Target, a membrane-bound protein from Bastillevirus (possibly a single domain of it): MEIMQFNNDNKDRVYNWVRCTTTPIHIDGEPALKILTPTGIQTARIGDYITKHFEGAYSVIHADAFILLQEKYEQYIKEW

Starting antibody Fv, heavy chain (HC) and light chain (LC): VH: EVQLVESGGGLVQPGGSLRLSCAASGFTLSNYAMSWVRQAPGKGLEWVSVIFGNGLTLYADSVKGRFTISRHNSKNTLYLQMNSLRAEDTAVYYCARKDFTGIVWGQGTTVTVSS VL: DIVMTQSPSFLSASVGDRVTITCRASQGDEDSPVAWYQQKPGKAPKLLIYANHFLESGVPSRFSGSGSGTEFTLTISSLQPEDFATYYCQQDDDLGRWTFGQGTKLEIK

A model of the two together, with the target as the first chain:
């Protein structure tokens, strides 16, 4: 499992890393990434985390929810 | 810099076939969702097809079963194979990539389907 | 399926006029931003407005966008001769397919 935080300065790298159906958009003046996941469309906003379970299987952890999970998932955060 | 250059347009008879090419530079084409958009003379813009980074393809109903989008990764080139062409397929065809703000367009290539 | 309907389809106006073009989407939410494009004959479309109201870099400030939900507006506050063009609104659906309005052809008197 790998996790990347979506930020303005890495948005293109994150988009290239997510190898499934994705749509880059802007919401309220910030970049966002719409991702087709097994449970439906999820949107990553600036500061959110995207988890890659395996090729083609992704999920979004919102920034505020990640605080609650940080100790468990911190070791999987990938920086490029 | 990002560039998209279409080629392969021309005159073809109804029922014929044609393959369009789009040479990409400044980025790795297979990492992005890539689309074709067409515009008939004097008409509006019509989305035709997309290929996503994972290889999934979608088509407009007007071209399903007749057109095939594909790519060649080592050539960094997008293709549109057009079969069973009809007069209503006459258009300028644009290669396009969606960025976070908007669509990046190529210059277009013209397809004319006429007897 | 998202259907985008522009009004008017044709518009004739004088230099200096305020021009308004409306785009209505059959459905919409916060994750479905609208972009506006200008197209001159023989050229590819050019991005004017993204995310409903943000001005693309290098676009004159007389262009503005507004709207949310299902209704969106492009405004030219003081029409210039170079604004003769066709204008399109555009939206992505949930699967990443693109929908365009039918276009508004603007003629300068």
């Amino acid at each position: 499992m790998e996790i990347m935080q979506f930020n303005n300065d890495n948005k293109d790298r994150v988009y290239n890393w997510v190898r499934c159906t994705t749509t880059p958009i802007h919401i309220d003046g910030e970049p966002a990434l719409k991702i087709l996941t097994p449970t439906g469309i999820q949107t990553a906003r600036i500061g959110d985390y995207i988890t890659k379970h395996f090729e083609g299987a992704y999920s979004v952890i919102h920034a505020d929810a990640f605080i609650l999970l940080q100790e468990k998932y911190e070791q999987y955060i990938k920086e490029w | 810099e990002v560039q998209l250059v279409e080629s392969g347009g021309g005159l073809v008879q109804p029922g014929g076939s044609l393959r369009l090419s789009c040479a990409a530079s400044g980025f790795t084409l297979s990492n992005y969702a890539m689309s074709w958009v067409r515009q008939a003379p004097g008409k509006g813009l019509e989305w035709v097809s997309v290929i996503f980074g994972n290889g999934l393809t979608l088509y407009a109903d007007s071209v399903k079963g007749r057109f095939t989008i594909s790519r060649h990764n080592s050539k960094n080139t997008l293709y549109l194979q057009m079969n069973s062409l009809r007069a209503e397929d006459t258009a300028v065809y644009y290669c396009a990539r969606k960025d976070f703000t908007g669509i990046v367009w190529g210059q277009g290539t013209t397809v004319t389907v006429s007897s | 399926d998202i259907v985008m309907t522009q009004s008017p389809s044709f518009l004739s106006a004088s230099v200096g006029d305020r021009v308004t073009i409306t785009c209505r989407a059959s459905q919409g939410d916060e994750d479905s931003p609208v972009a506006w494009y200008q197209q001159k004959p023989g050229k590819a479309p050019k991005l004017l407005i993204y995310a409903n109201h943000f001005l693309e870099s290098g676009v004159p400030s007389r262009f503005s966008g507004s709207g949310s939900g299902t209704e969106f507006t492009l405004t030219i506050s003081s029409l210039q001769p170079e604004d003769f063009a066709t204008y399109y609104c555009q939206q992505d659906d949930d699967l990443g397919r693109w929908t365009f309005g039918q276009g508004t052809k603007l003629e300068i008197k």

The site spans a helical stretch of the target (K11, D12, Y15, N16), a loop at R19 to T21, and strands that include F6, T22 to I27 and P31 to L36. Numbering is sequential along each chain, and residues without an HC or LC label belong to the target. All structures and binding outcomes here are computed, and none has been tested by experiment. Each candidate is compared with the template, the best design so far.

The first candidate is LC P33E, in CDR-L1, where the proline packs against I25. Predicted affinity is higher. The glutamate keeps that packing and hydrogen bonds to both the backbone and side chain of H26, probably by reaching polar groups that proline cannot engage. This becomes the template.

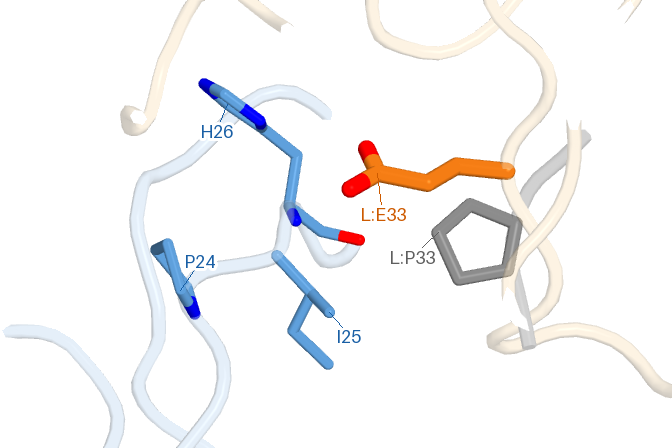
LC P33E near P24, I25 and H26, with the old side chain gray, the new one orange and target residues blue. In every panel, a dashed line is a polar contact in that particular model; the text goes by what most predictions agree on, which may be fewer bonds.

HC K98E reverses a charge in CDR-H3. The lysine packs on P24 and hydrogen bonds to its backbone, while its own backbone bonds to Y15. Predicted binding is much weaker. Glutamate packs and bonds with Y15 but loses P24, plausibly because it cannot donate a hydrogen bond to a backbone carbonyl.

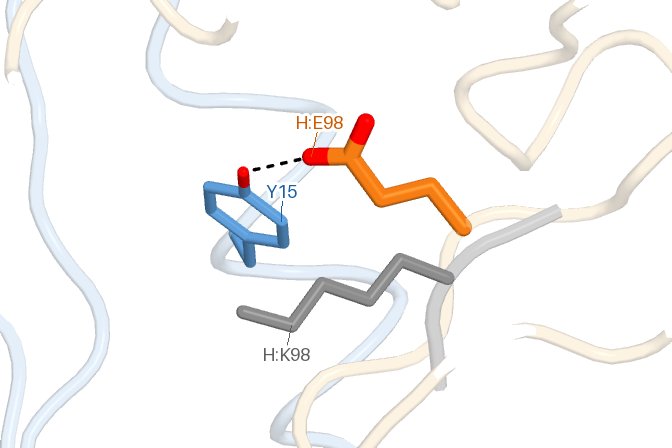
HC K98E beside Y15, with the old binder overlaid on the new pose.

In CDR-H1, HC N31D replaces an asparagine that packs and hydrogen bonds with both N16 and R19. The predicted effect is strongly negative. The pose shifts, and the aspartate rests against R13 instead. Despite the nearby positive charge of R19, this position seems to need the neutral amide, which both donates and accepts hydrogen bonds.

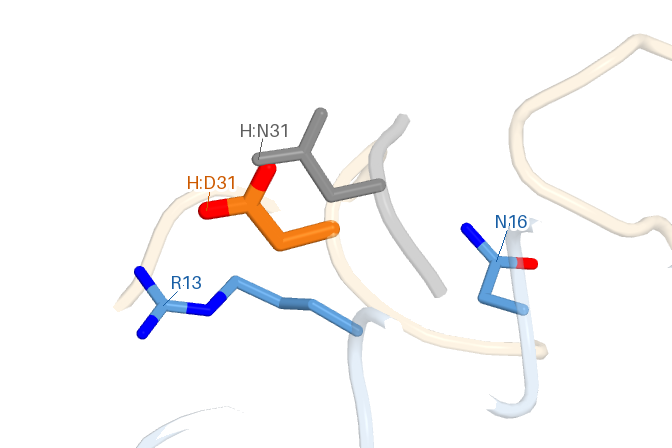
HC N31D with R13 and N16, the old binder overlaid on the new pose.

LC D31L changes a CDR-L1 aspartate that only grazes H26 and I27. Predicted affinity is far lower. Leucine merely brushes I25, and HC K98 loses its hold on P24. The sparse local contacts do not explain a drop this large.

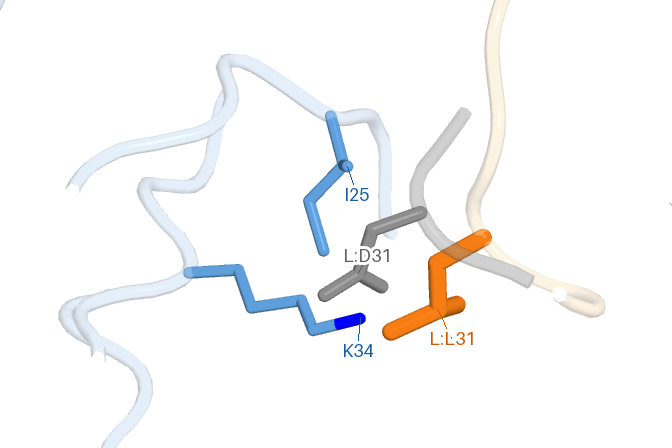
LC D31L near I25 and K34, with the old binder overlaid on the new pose.

LC G96S adds a side chain in CDR-L3, where glycine makes faint contact with T23. The mutation is predicted to be deleterious, even though serine gains a hydrogen bond to T23. The loop may depend on glycine's backbone freedom.

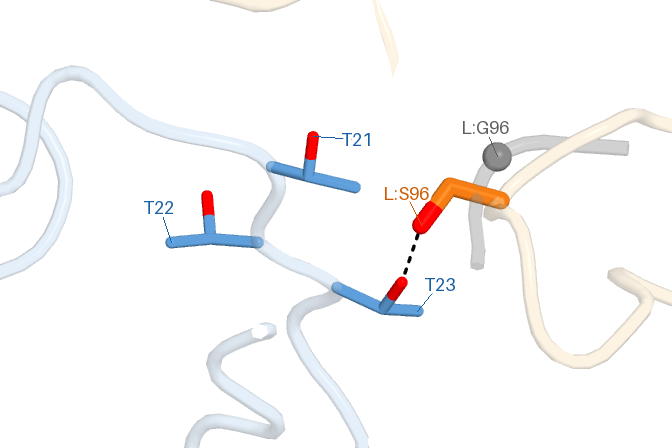
LC G96S alongside T21, T22 and T23.

HC F100Q replaces the CDR-H3 ring that sits among F6, K11, Y15, P24 and P31. Predicted binding weakens sharply. In a shifted pose, glutamine bonds to the backbones of I25 and A32, and its own backbone bonds to D12, but packing on F6 and Y15 is gone. Polar bonds appear to be a poor trade in this largely hydrophobic pocket.

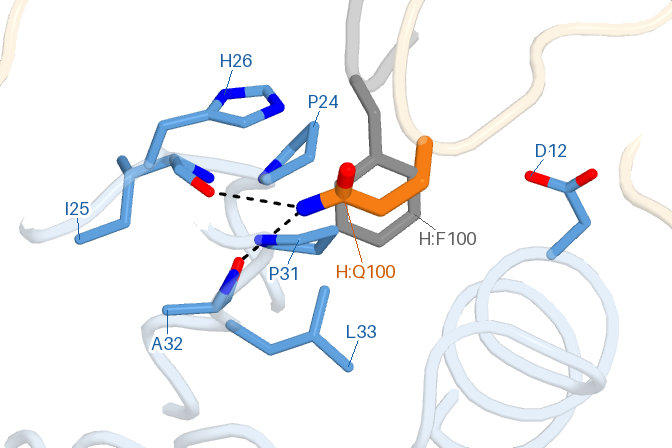
HC F100Q among D12, P24, I25, H26, P31, A32 and L33.

HC A33R mutates a CDR-H1 alanine that has no steady contact with the target. The predicted effect is large and negative. Arginine hydrogen bonds to N16 and the backbones of Y15 and V18, but the pose moves, and HC N31 and HC Y32 lose their packing on N16 and Y15, respectively. The side chain is probably too long for the space.

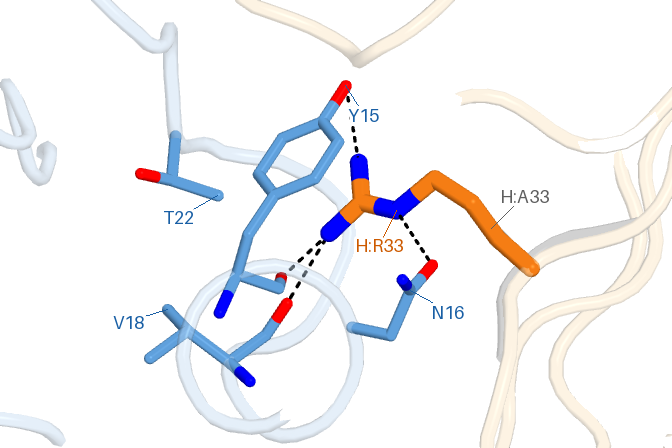
HC A33R near Y15, N16, V18 and T22, with the old binder overlaid on the new pose.

In CDR-H2, HC L56Y enlarges a residue that lightly touches T21. This is predicted to be strongly deleterious. Tyrosine finds no stable partner, and HC K98 stops packing on P24, though the contacts leave the size of the loss unexplained.

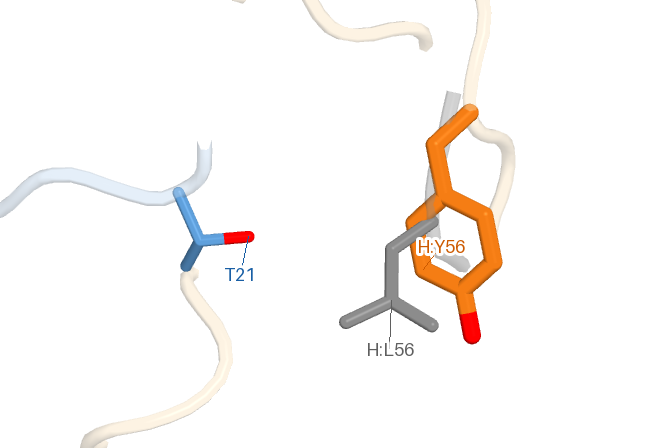
HC L56Y near T21.

HC F52L, in the same loop, replaces a ring that packs against T21. Predicted affinity is much lower. Leucine hardly reaches T21, and HC K98 disengages from P24. The broad aromatic face may both cover the threonine and steady the neighboring loops.

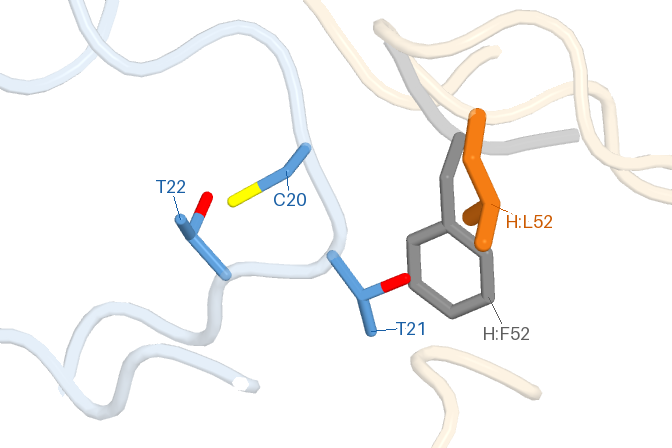
HC F52L beside C20, T21 and T22.

HC K98R keeps the positive charge of the lysine that links Y15 and P24. Predicted binding is far weaker. Arginine still packs on P24 but makes neither of the lysine's hydrogen bonds, suggesting that the shape of the charged group matters as well as its sign.

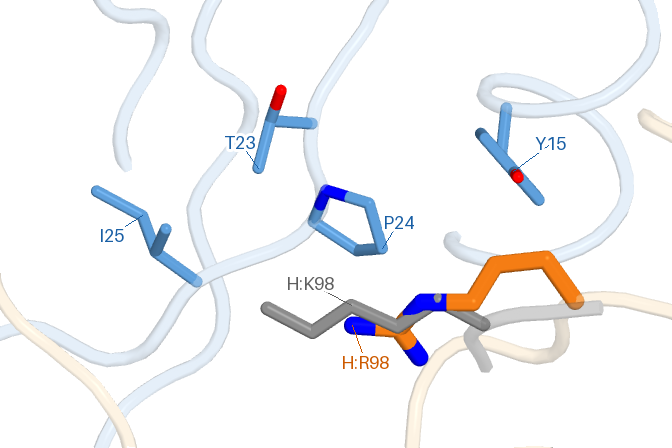
HC K98R with Y15, T23, P24 and I25.

HC F100Y adds a hydroxyl to the ring lying among F6, K11, Y15, P24 and P31. The mutation is predicted to be highly deleterious. Tyrosine keeps most of that packing and, like glutamine, bonds to D12 and the A32 backbone. However, it leaves Y15, and the bond from HC K98 to P24 disappears. Satisfying a polar group here seems to pull the loop out of position.

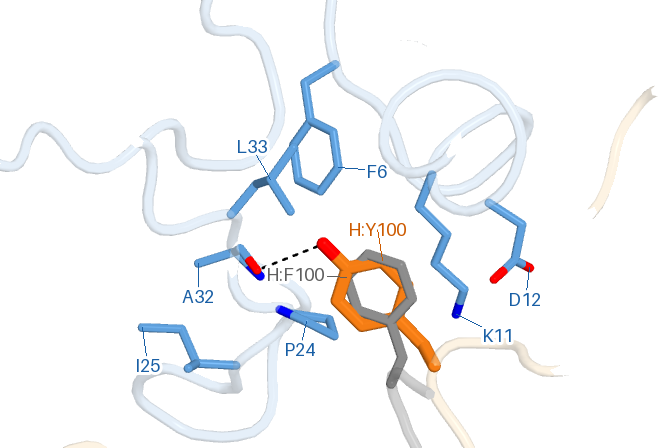
HC F100Y among F6, K11, D12, P24, I25, A32 and L33.

HC K98V puts a short, branched side chain in place of the lysine that contacts Y15 and P24. The predicted effect is strongly negative. Valine only skims Y15 and is apparently too short to reach P24.

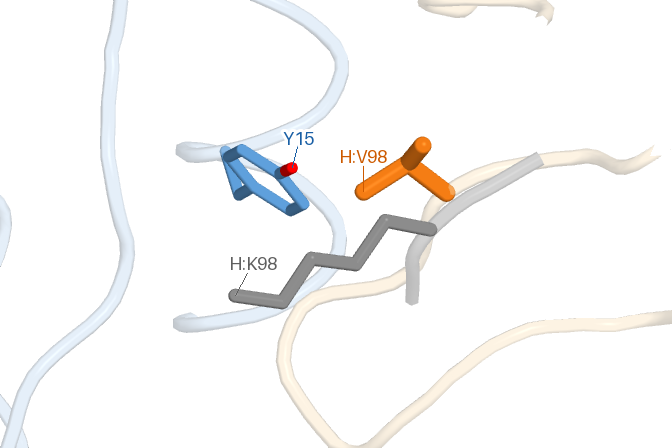
HC K98V near Y15, with the old binder overlaid on the new pose.

HC K98W puts a large aromatic at the same position between Y15 and P24. Predicted affinity is lower, though the loss is smaller than for glutamate, arginine or valine. Tryptophan packs on both residues, which may partly make up for the missing hydrogen bonds.

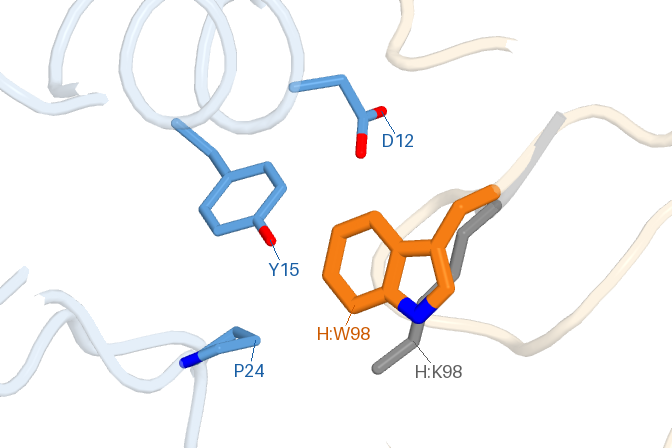
HC K98W with D12, Y15 and P24, the old binder overlaid on the new pose.

In CDR-L3, LC L95S shrinks a leucine that packs against T21, K34 and I41. Predicted binding is much weaker. Serine retains only a trace of contact with T21, and HC K98 again loses P24. The leucine's nonpolar bulk likely anchors this loop on the strands.

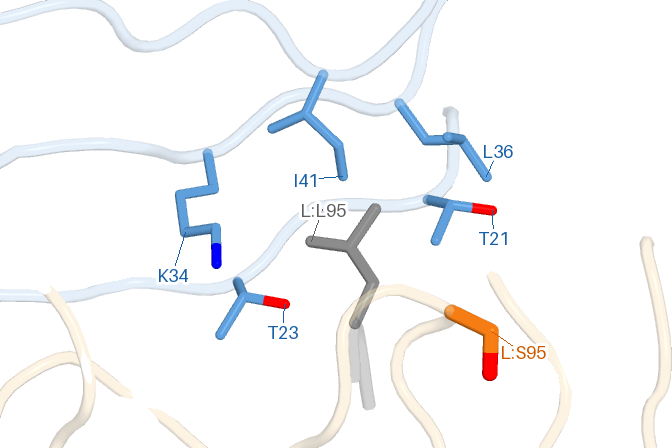
LC L95S near T21, T23, K34, L36 and I41.

HC A33P returns to the CDR-H1 alanine that lacks a steady target contact. Predicted affinity is far higher. Proline packs on Y15 and T22. Elsewhere, HC N54 gains a backbone-to-backbone hydrogen bond with R19 and LC D92 bonds to T23, although HC N31 loses its bond to N16. The compact ring probably fills a gap too small for arginine and may also stiffen the loop. The mutation is carried forward.

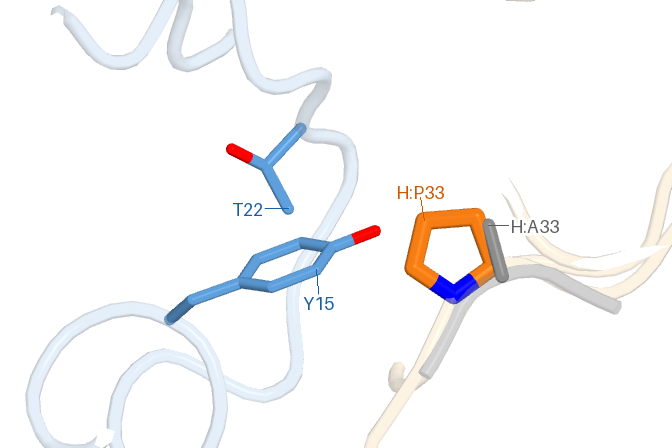
HC A33P beside Y15 and T22.

The best design combines LC P33E and HC A33P. Its interface is modelled with confidence, and its predicted binding is much stronger than that of the starting Fv: VH: EVQLVESGGGLVQPGGSLRLSCAASGFTLSNYPMSWVRQAPGKGLEWVSVIFGNGLTLYADSVKGRFTISRHNSKNTLYLQMNSLRAEDTAVYYCARKDFTGIVWGQGTTVTVSS VL: DIVMTQSPSFLSASVGDRVTITCRASQGDEDSEVAWYQQKPGKAPKLLIYANHFLESGVPSRFSGSGSGTEFTLTISSLQPEDFATYYCQQDDDLGRWTFGQGTKLEIK

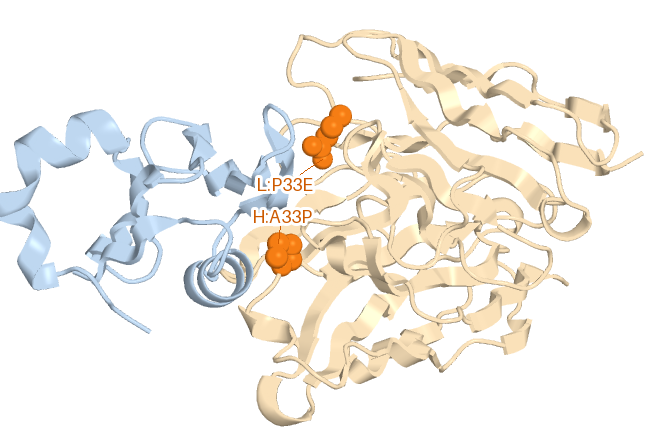
The final complex, with the target pale blue, the binder pale orange and the mutated side chains as orange spheres.

For this target, the predictions favor closely fitted nonpolar side chains at the center: phenylalanine at HC 100 in the pocket around F6, Y15, P24 and P31, phenylalanine at HC 52 against T21, proline at HC 33 against Y15 and T22, and leucine at LC 95 across T21, K34 and I41. They also favor specific polar partners: lysine at HC 98 for the P24 backbone, asparagine at HC 31 for N16 and R19, and glutamate at LC 33 for H26.

The predictions disfavor polar groups at HC 100, a long side chain at HC 33, and smaller residues at HC 52 or LC 95. Similar-looking swaps such as lysine to arginine can be costly, and LC D31, LC G96 and HC L56 seem best kept despite their light contact. An added hydrogen bond appears to help only when the existing pose and packing survive it.